# Minibinder variants against a Sphingobacteriales GIN domain protein

The target was a putative auto-transporter adhesin head GIN domain-containing protein from Sphingobacteriales, possibly a single domain of it. Its binding site spanned β-strands and loops, combining aromatic side chains, patches rich in serine and glycine, and several charged residues.

Target sequence: MRTTLFIAIISLFFFSCTKDRLVADGNIITEVRNPGTFTGVHSSGANPIKITYGNEFKVEIRGSGNLIPRYKTNIHNGTLNLGYEFVSVRKDDIEVFVTMPAINNASMSGSGKLDINGNFPAQNLFRLTISGSSNTNVNDAFNADEVNVNISGSGDANLEKILSNRGDVKISGSGDVRLSVQNTLKARISGSGKIYYTGNAAVDSEISGSGTVVKF

Starting minibinder, 89 residues: DELEELLEDGYIDEEEVEERLDLVKERFPDKEAFEKLKEKLLEFLRDAKEDGEKITREDIEMYLGFYHYNNMGDPEAFEALIRIVLSAQ

All structures and binding outcomes here were computed, with no experimental measurements behind them. Each candidate was compared with the parent sequence, meaning the best design up to that point.

In the starting model, binder helix 4 laid Met62, Tyr63 and Phe66 along the target stretch from Asn81 to Val89. Helix 3 packed against target Phe86 and Arg21.

## Phe66Gln

Binder Phe66, in helix 4, rested on target Lys72, Asn81, Leu82, Gly83 and Glu85. Binding was evaluated for Phe66Gln, which neither helped nor hurt appreciably in the prediction, so the parent sequence stayed. Glutamine only brushed much the same patch, suggesting that an aromatic ring was not essential here.

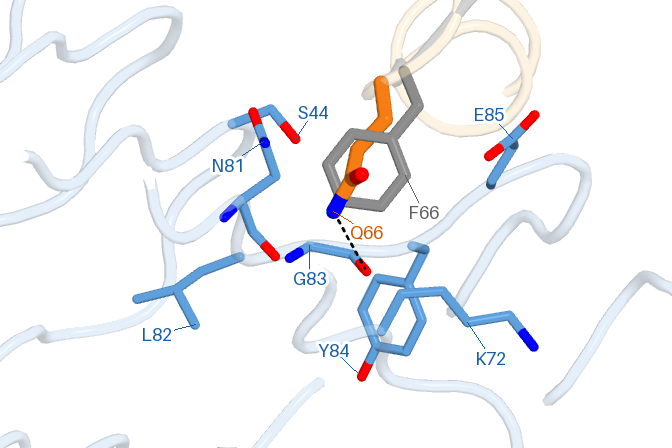
Phe66Gln is shown with the old side chain in gray, the new one in orange, and target residues including Lys72, Asn81 and Glu85 in blue. These views use one predicted model apiece and draw its polar contacts as dashes; the text counts only contacts that most of the models share.

## Phe66Asn

The next candidate replaced the same ring with a shorter amide. Phe66Asn yielded a binder predicted to grip the target about as firmly as the parent sequence, and it was not kept. Asn66 hydrogen-bonded to target Ser44 and, backbone to backbone, to Tyr84, which may have offset the lost packing.

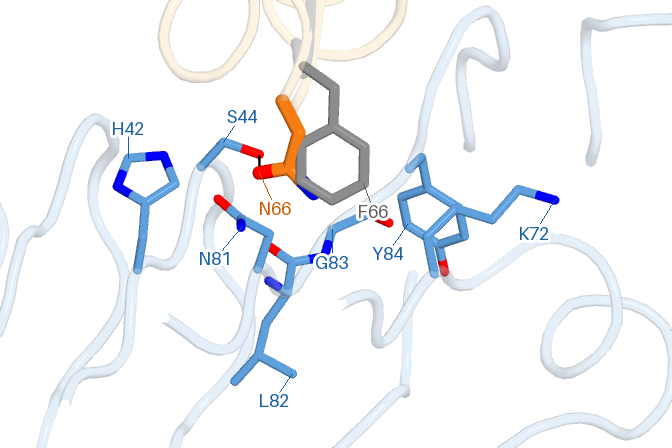
Phe66Asn is shown near target Ser44, Asn81 and Tyr84.

## Val17Ala, Met62Glu and Tyr69Phe

Binder Val17, in helix 2, had no lasting target contact. In helix 4, Met62 lay against target Tyr84, Ser88 and Val89, and Tyr69 against target His42. Per the model, Val17Ala, Met62Glu and Tyr69Phe together probably impaired recognition severely, and the set was dropped. No reliable bound arrangement emerged. Placing a carboxylate in the methionine's partly hydrophobic niche was a plausible cause, though it was not tested alone.

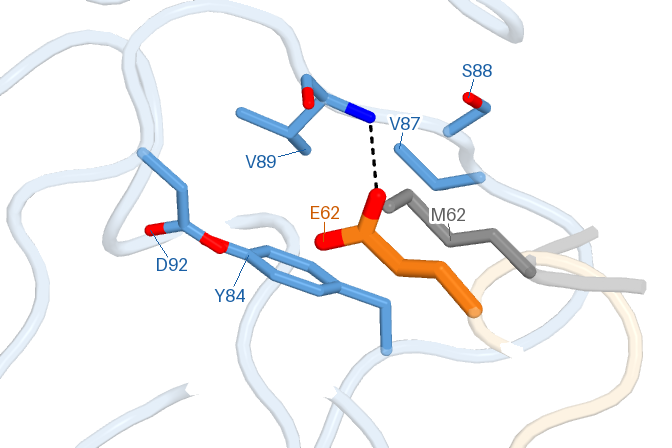
Met62Glu is shown near target Tyr84, Ser88, Val89 and Asp92.

## Tyr69Phe and Pro75Glu

Tyr69Phe removed the hydroxyl from the ring facing target His42, while Pro75Glu changed a helix 5 residue with no persistent target contact. This variant was predicted to engage the target more strongly than the parent sequence, and both mutations were carried forward. Phe69 still met His42, and Glu75 found no stable partner, so the contacts did not explain the gain or show which mutation produced it.

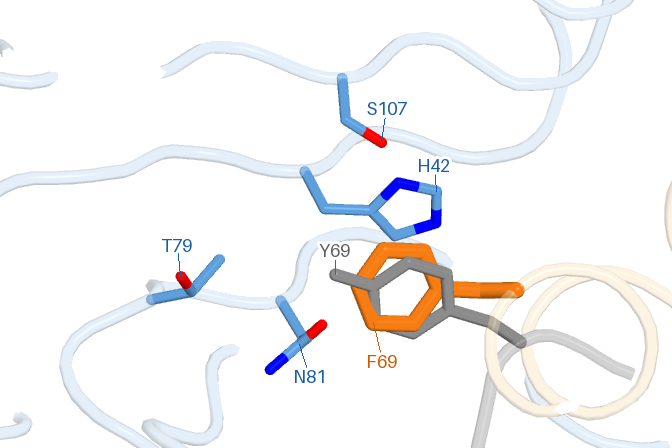
Tyr69Phe is shown beside target His42, Thr79, Asn81 and Ser107.

## Leu64Ala

Binder Leu64 sat in helix 4 without consistently touching the target. With Leu64Ala, the model suggested, the binder might well bind more avidly, and this candidate became the parent sequence.

Ala64 merely grazed target Phe86, but binder Tyr67 now packed against target Glu85 and Phe86, and binder Phe69 reached target Thr79. Binder Leu37, Ala48 and Asp59 lost their packing against target Phe86, Arg21 and Ser88, respectively. The smaller side chain may have let helix 4 settle differently on the site.

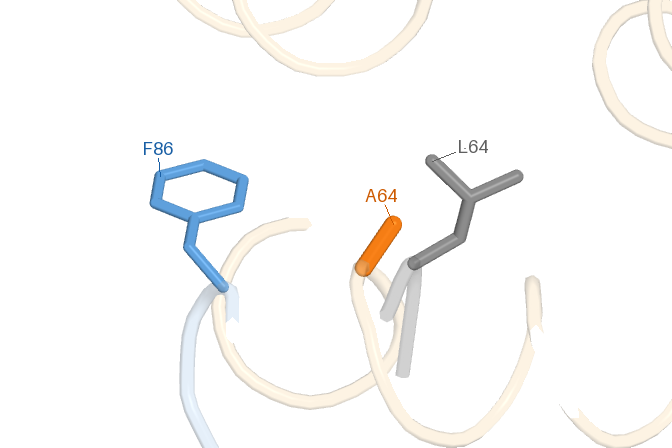
Leu64Ala is shown next to target Phe86.

## Glu53Asp and Gly65Ser

Binder Glu53, in a loop, formed salt bridges with target Arg21 and Arg90, while Gly65 in helix 4 lightly touched target His42 and Ser44. Binding was computed for Glu53Asp with Gly65Ser, which hurt it greatly, and neither was retained. The model could not place the binder with confidence. Serine may have crowded a close approach, or the shorter acid may have fallen short of the arginines; this candidate could not separate the two.

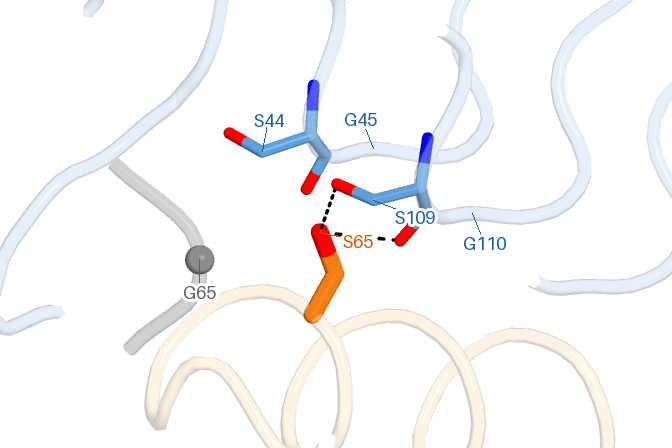
Gly65Ser is shown near target Ser44, Gly45, Ser109 and Gly110.

## Glu61Gln

Binder Glu61, in helix 4, skimmed target Ser44, Ser109, Gly110, Ser111 and Ser131. Glu61Gln yielded a binder expected to grip more firmly than the parent sequence, and it was adopted.

Gln61 packed against target Ser109 and hydrogen-bonded to the backbones of Ser109 and Ser131, although binder Met62 lost its packing with target Ser88. Unlike a carboxylate, an amide can donate hydrogen bonds to backbone carbonyls, which probably suited this uncharged patch.

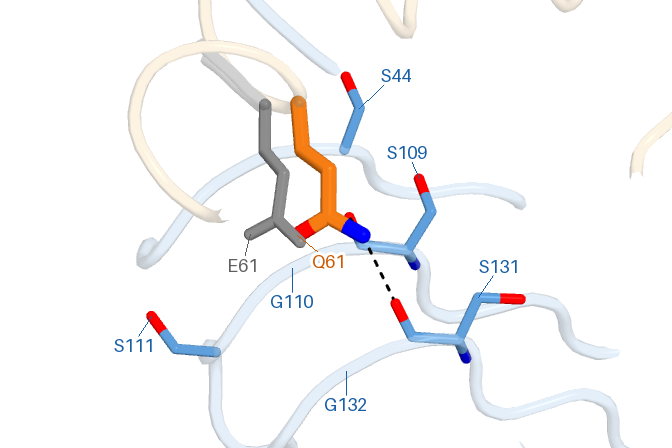
Glu61Gln is shown among target Ser44, Ser109, Ser111 and Ser131.

## Phe69Thr

Binder Phe69 by now lay against target His42, His76, Thr79 and Asn81, with its backbone hydrogen-bonded to His76. Per the model, Phe69Thr probably impaired recognition by a wide margin, so phenylalanine stayed. No dependable complex was obtained. A small, β-branched side chain presumably could not cover the surface that the ring had occupied.

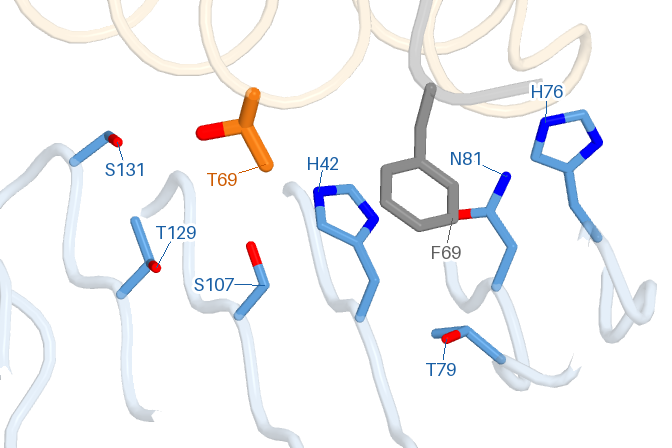
Phe69Thr is shown laid onto the parent's pose, near target His42, His76, Thr79 and Asn81.

## Tyr63Val

Binder Tyr63, in helix 4, nestled against target Phe86 and Val87 and shared a backbone-to-backbone hydrogen bond with Phe86. In the prediction, the Tyr63Val variant engaged the target far less strongly than the parent sequence, and it was discarded. Its position on the target was uncertain. Valine's short reach and poor fit to helices could each have contributed.

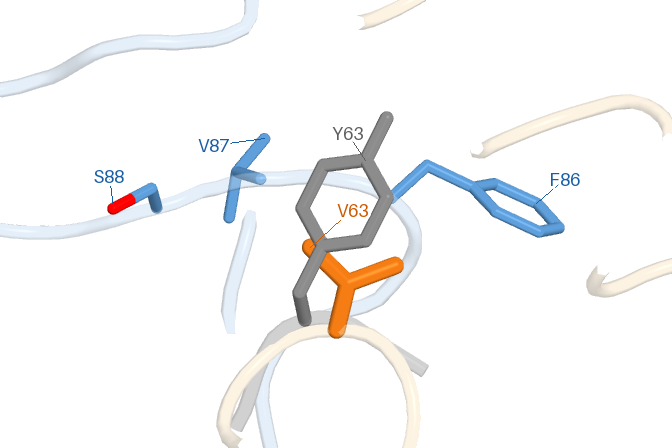
Tyr63Val is shown beside target Phe86, Val87 and Ser88.

## Arg57Ala, Tyr63Phe and Phe69Trp

These mutations all fell in helix 4, where Arg57 had no regular target partner, Tyr63 met target Phe86 and Val87, and Phe69 covered the patch around target His42. With Arg57Ala, Tyr63Phe and Phe69Trp, the modelled binder might well bind far less avidly, and the parent sequence stood. No trustworthy binding mode was found. The indole may have been too bulky, but losing the hydroxyl or the arginine could also have mattered.

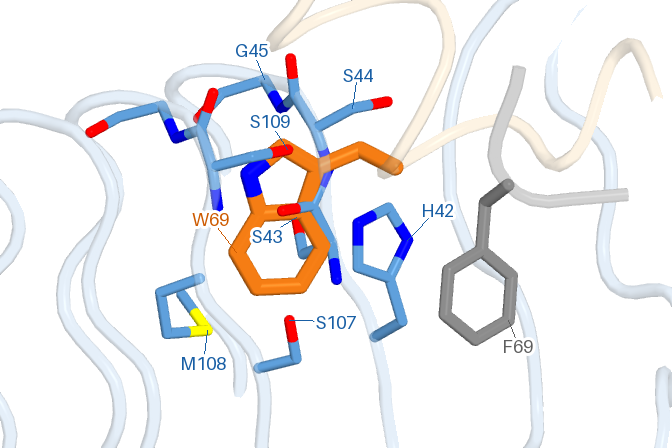
Phe69Trp is shown laid onto the parent's pose, near target His42, Ser44, Ser107 and Ser109.

## Phe69Ile

This candidate put an aliphatic side chain in place of the ring that contacted target His42, His76, Thr79 and Asn81. Binding was modelled for Phe69Ile, which hurt it badly, and the mutation was rejected.

Ile69 held no consistent contact, and the binder shifted. New contacts formed with target His42, Gly45 and Tyr84, but binder Lys36, Gln61 and Met62 lost interactions with target Phe86, Ser109 and Tyr84, respectively. Hydrophobicity alone seemed unable to replace the flat phenyl ring.

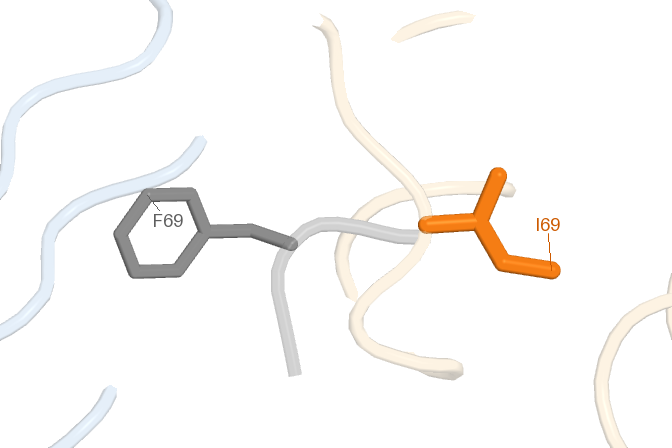
Phe69Ile is shown with the parent binder laid onto the variant's pose and no target residue near enough to draw.

## Phe66Ser

In the current parent sequence, Phe66 covered target Lys72, Asn74, Asn81, Leu82, Gly83 and Glu85, and its backbone hydrogen-bonded to target Ser44 and Asn81. Phe66Ser yielded a binder computed to grip far less firmly, and it was set aside. The model settled on no convincing placement. Since glutamine and asparagine had been tolerated, serine may simply have been too small, although those amides were tested in an earlier background.

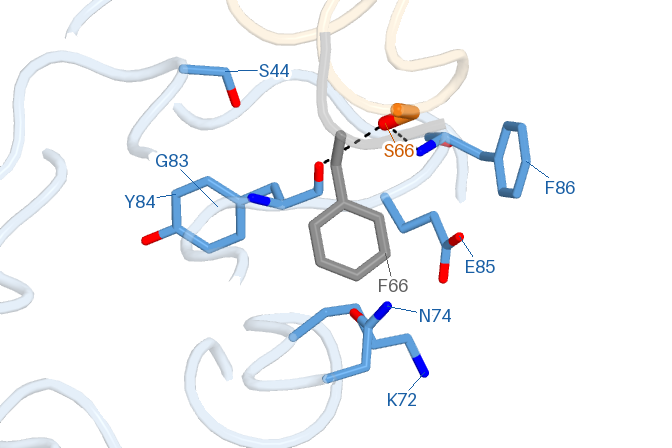
Phe66Ser is shown near target Ser44, Lys72, Asn74 and Glu85.

## Glu58Gln, Gln61Ser and Met72Gly

In helix 4, binder Glu58 grazed target Ser111 and Ser133, and Gln61 bonded to the backbones of target Ser109 and Ser131. Binder Met72, in a loop, had no sustained contact. Per the model, Glu58Gln, Gln61Ser and Met72Gly together probably enhanced recognition, and all three were carried forward.

Gln58 packed against target Gly110 and hydrogen-bonded to the backbone and side chain of Ser111. Ser61 bonded to the backbones of target Ser44 and Ser109 and to the Ser109 side chain, while Gly72 brushed target His76. Binder Glu75 gained contacts with target Ser107 and Thr129, and binder Met62 regained target Ser88, although Phe66 and Phe69 gave up some interactions. A richer hydrogen-bond network may explain the gain, but no single mutation could be credited.

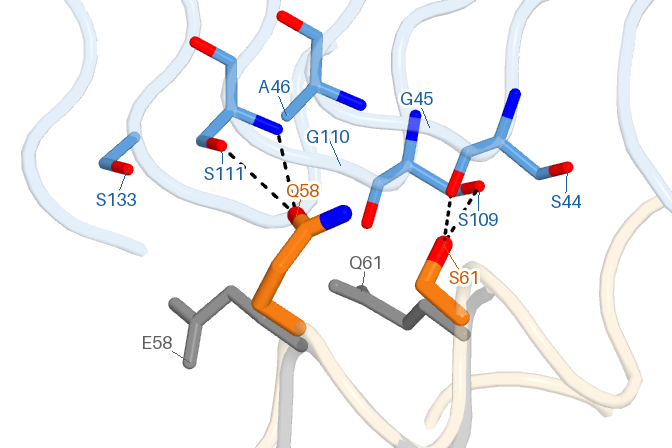
Gln61Ser and Glu58Gln are shown against target Ser44, Ser109, Gly110 and Ser111.

## Tyr67Phe

Binder Tyr67, in helix 4, leaned on target Glu85 and Phe86. The Tyr67Phe variant was predicted to engage the target about as strongly as the parent sequence, which was retained. Phenylalanine kept the same contacts, suggesting that the hydroxyl contributed little.

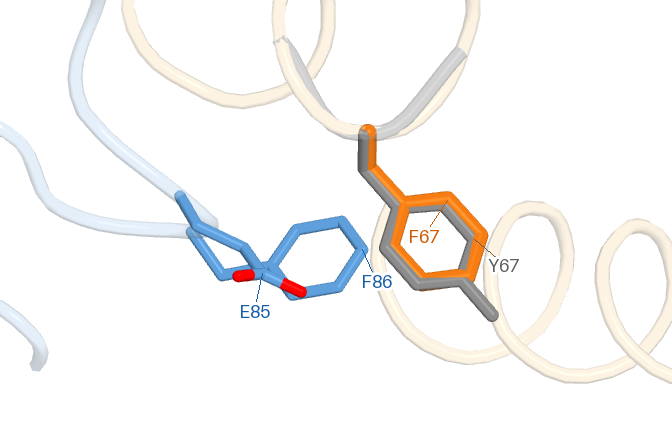
Tyr67Phe is shown beside target Glu85 and Phe86.

## Asn70Leu

Binder Asn70, in helix 4, hydrogen-bonded to target Asn81 and, through its backbone, to target His76. With Asn70Leu, the prediction was that the binder might well bind less avidly, so asparagine stayed. Leucine kept the backbone bond and packed against target Asn74, but the Asn81 bond disappeared. Binder Asp47 also lost its packing with target Lys19, and Ser61 its bond to the target Ser109 side chain. The new packing apparently did not repay these losses.

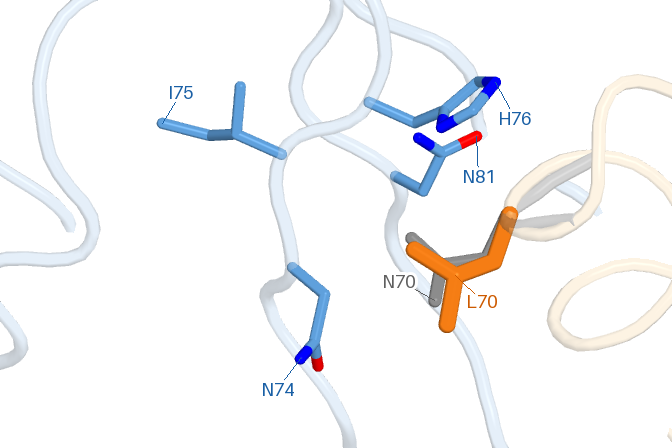
Asn70Leu is shown near target Asn74, Ile75, His76 and Asn81.

## Gly65Gln

Binder Gly65 made only glancing contact with target Ser44. Binding was computed for Gly65Gln, which hurt it sharply, and glycine was kept. No well-defined complex resulted. Together with the earlier candidate containing Gly65Ser, this suggested that helix 4 passed too close to the target here to accommodate a side chain.

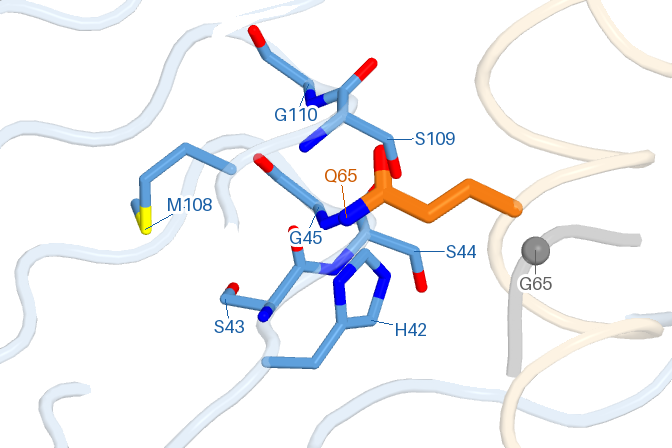
Gly65Gln is shown laid onto the parent's pose, near target His42, Ser44, Gly45 and Ser109.

## Asp51Gly and Glu53Asp

Binder Asp51, in helix 3, and Glu53, in the following loop, both formed salt bridges with target Arg21. Asp51Gly with Glu53Asp yielded a binder expected to grip about as firmly as the parent sequence, and the pair was not adopted. Neither new residue maintained a target contact, so the bridges appeared dispensable. This also pointed to Gly65Ser as the likelier cause of the earlier loss with Glu53Asp.

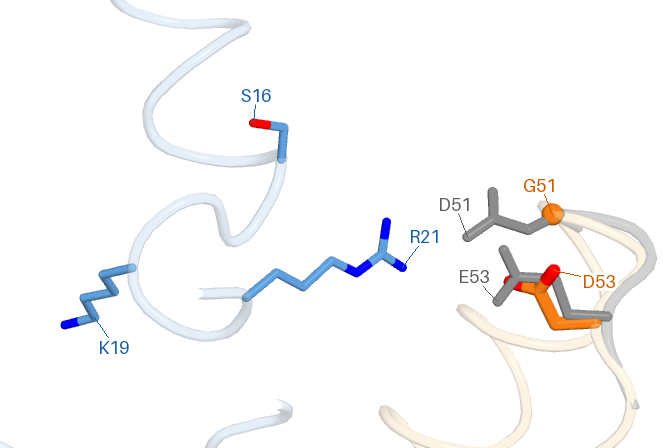
Glu53Asp and Asp51Gly are shown near target Ser16, Lys19 and Arg21.

## The resulting design

The best design overall was the candidate that introduced Glu58Gln, Gln61Ser and Met72Gly. Relative to the start, it carried Glu58Gln, Glu61Ser, Leu64Ala, Tyr69Phe, Met72Gly and Pro75Glu. Its predicted binding was far better than the start's, and its interface was modelled with confidence.

Final sequence: DELEELLEDGYIDEEEVEERLDLVKERFPDKEAFEKLKEKLLEFLRDAKEDGEKITRQDISMYAGFYHFNNGGDEEAFEALIRIVLSAQ

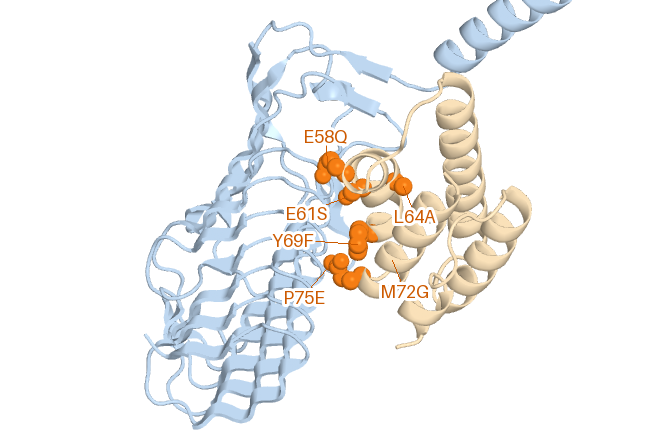
The whole final complex is shown with the target in pale blue, the binder in pale orange, and side chains that differ from the start as orange spheres.

## What the target wants from a binder

The predictions favored an interface carried by binder helix 4, with Met62, Tyr63 and an aromatic residue at 67 packed along target Tyr84 to Val89. They favored phenylalanine at 69 against target His42, alanine over leucine at 64, and glycine at 65. Phenylalanine served at 66, where amides were also tolerated in the starting background.

Toward the target's serine- and glycine-rich loops, the predictions favored neutral hydrogen-bonding side chains: glutamine over glutamate at 61, then Ser61 in combination with Gln58 and Gly72. Asparagine was preferred to leucine at 70, opposite target Asn81, whereas the salt bridges to target Arg21 seemed optional.

The predictions argued against valine at 63, glutamine at 65, serine at 66, and threonine or isoleucine at 69. Glutamate at 62, serine at 65 and tryptophan at 69 also looked best avoided, although each was tried only alongside other mutations.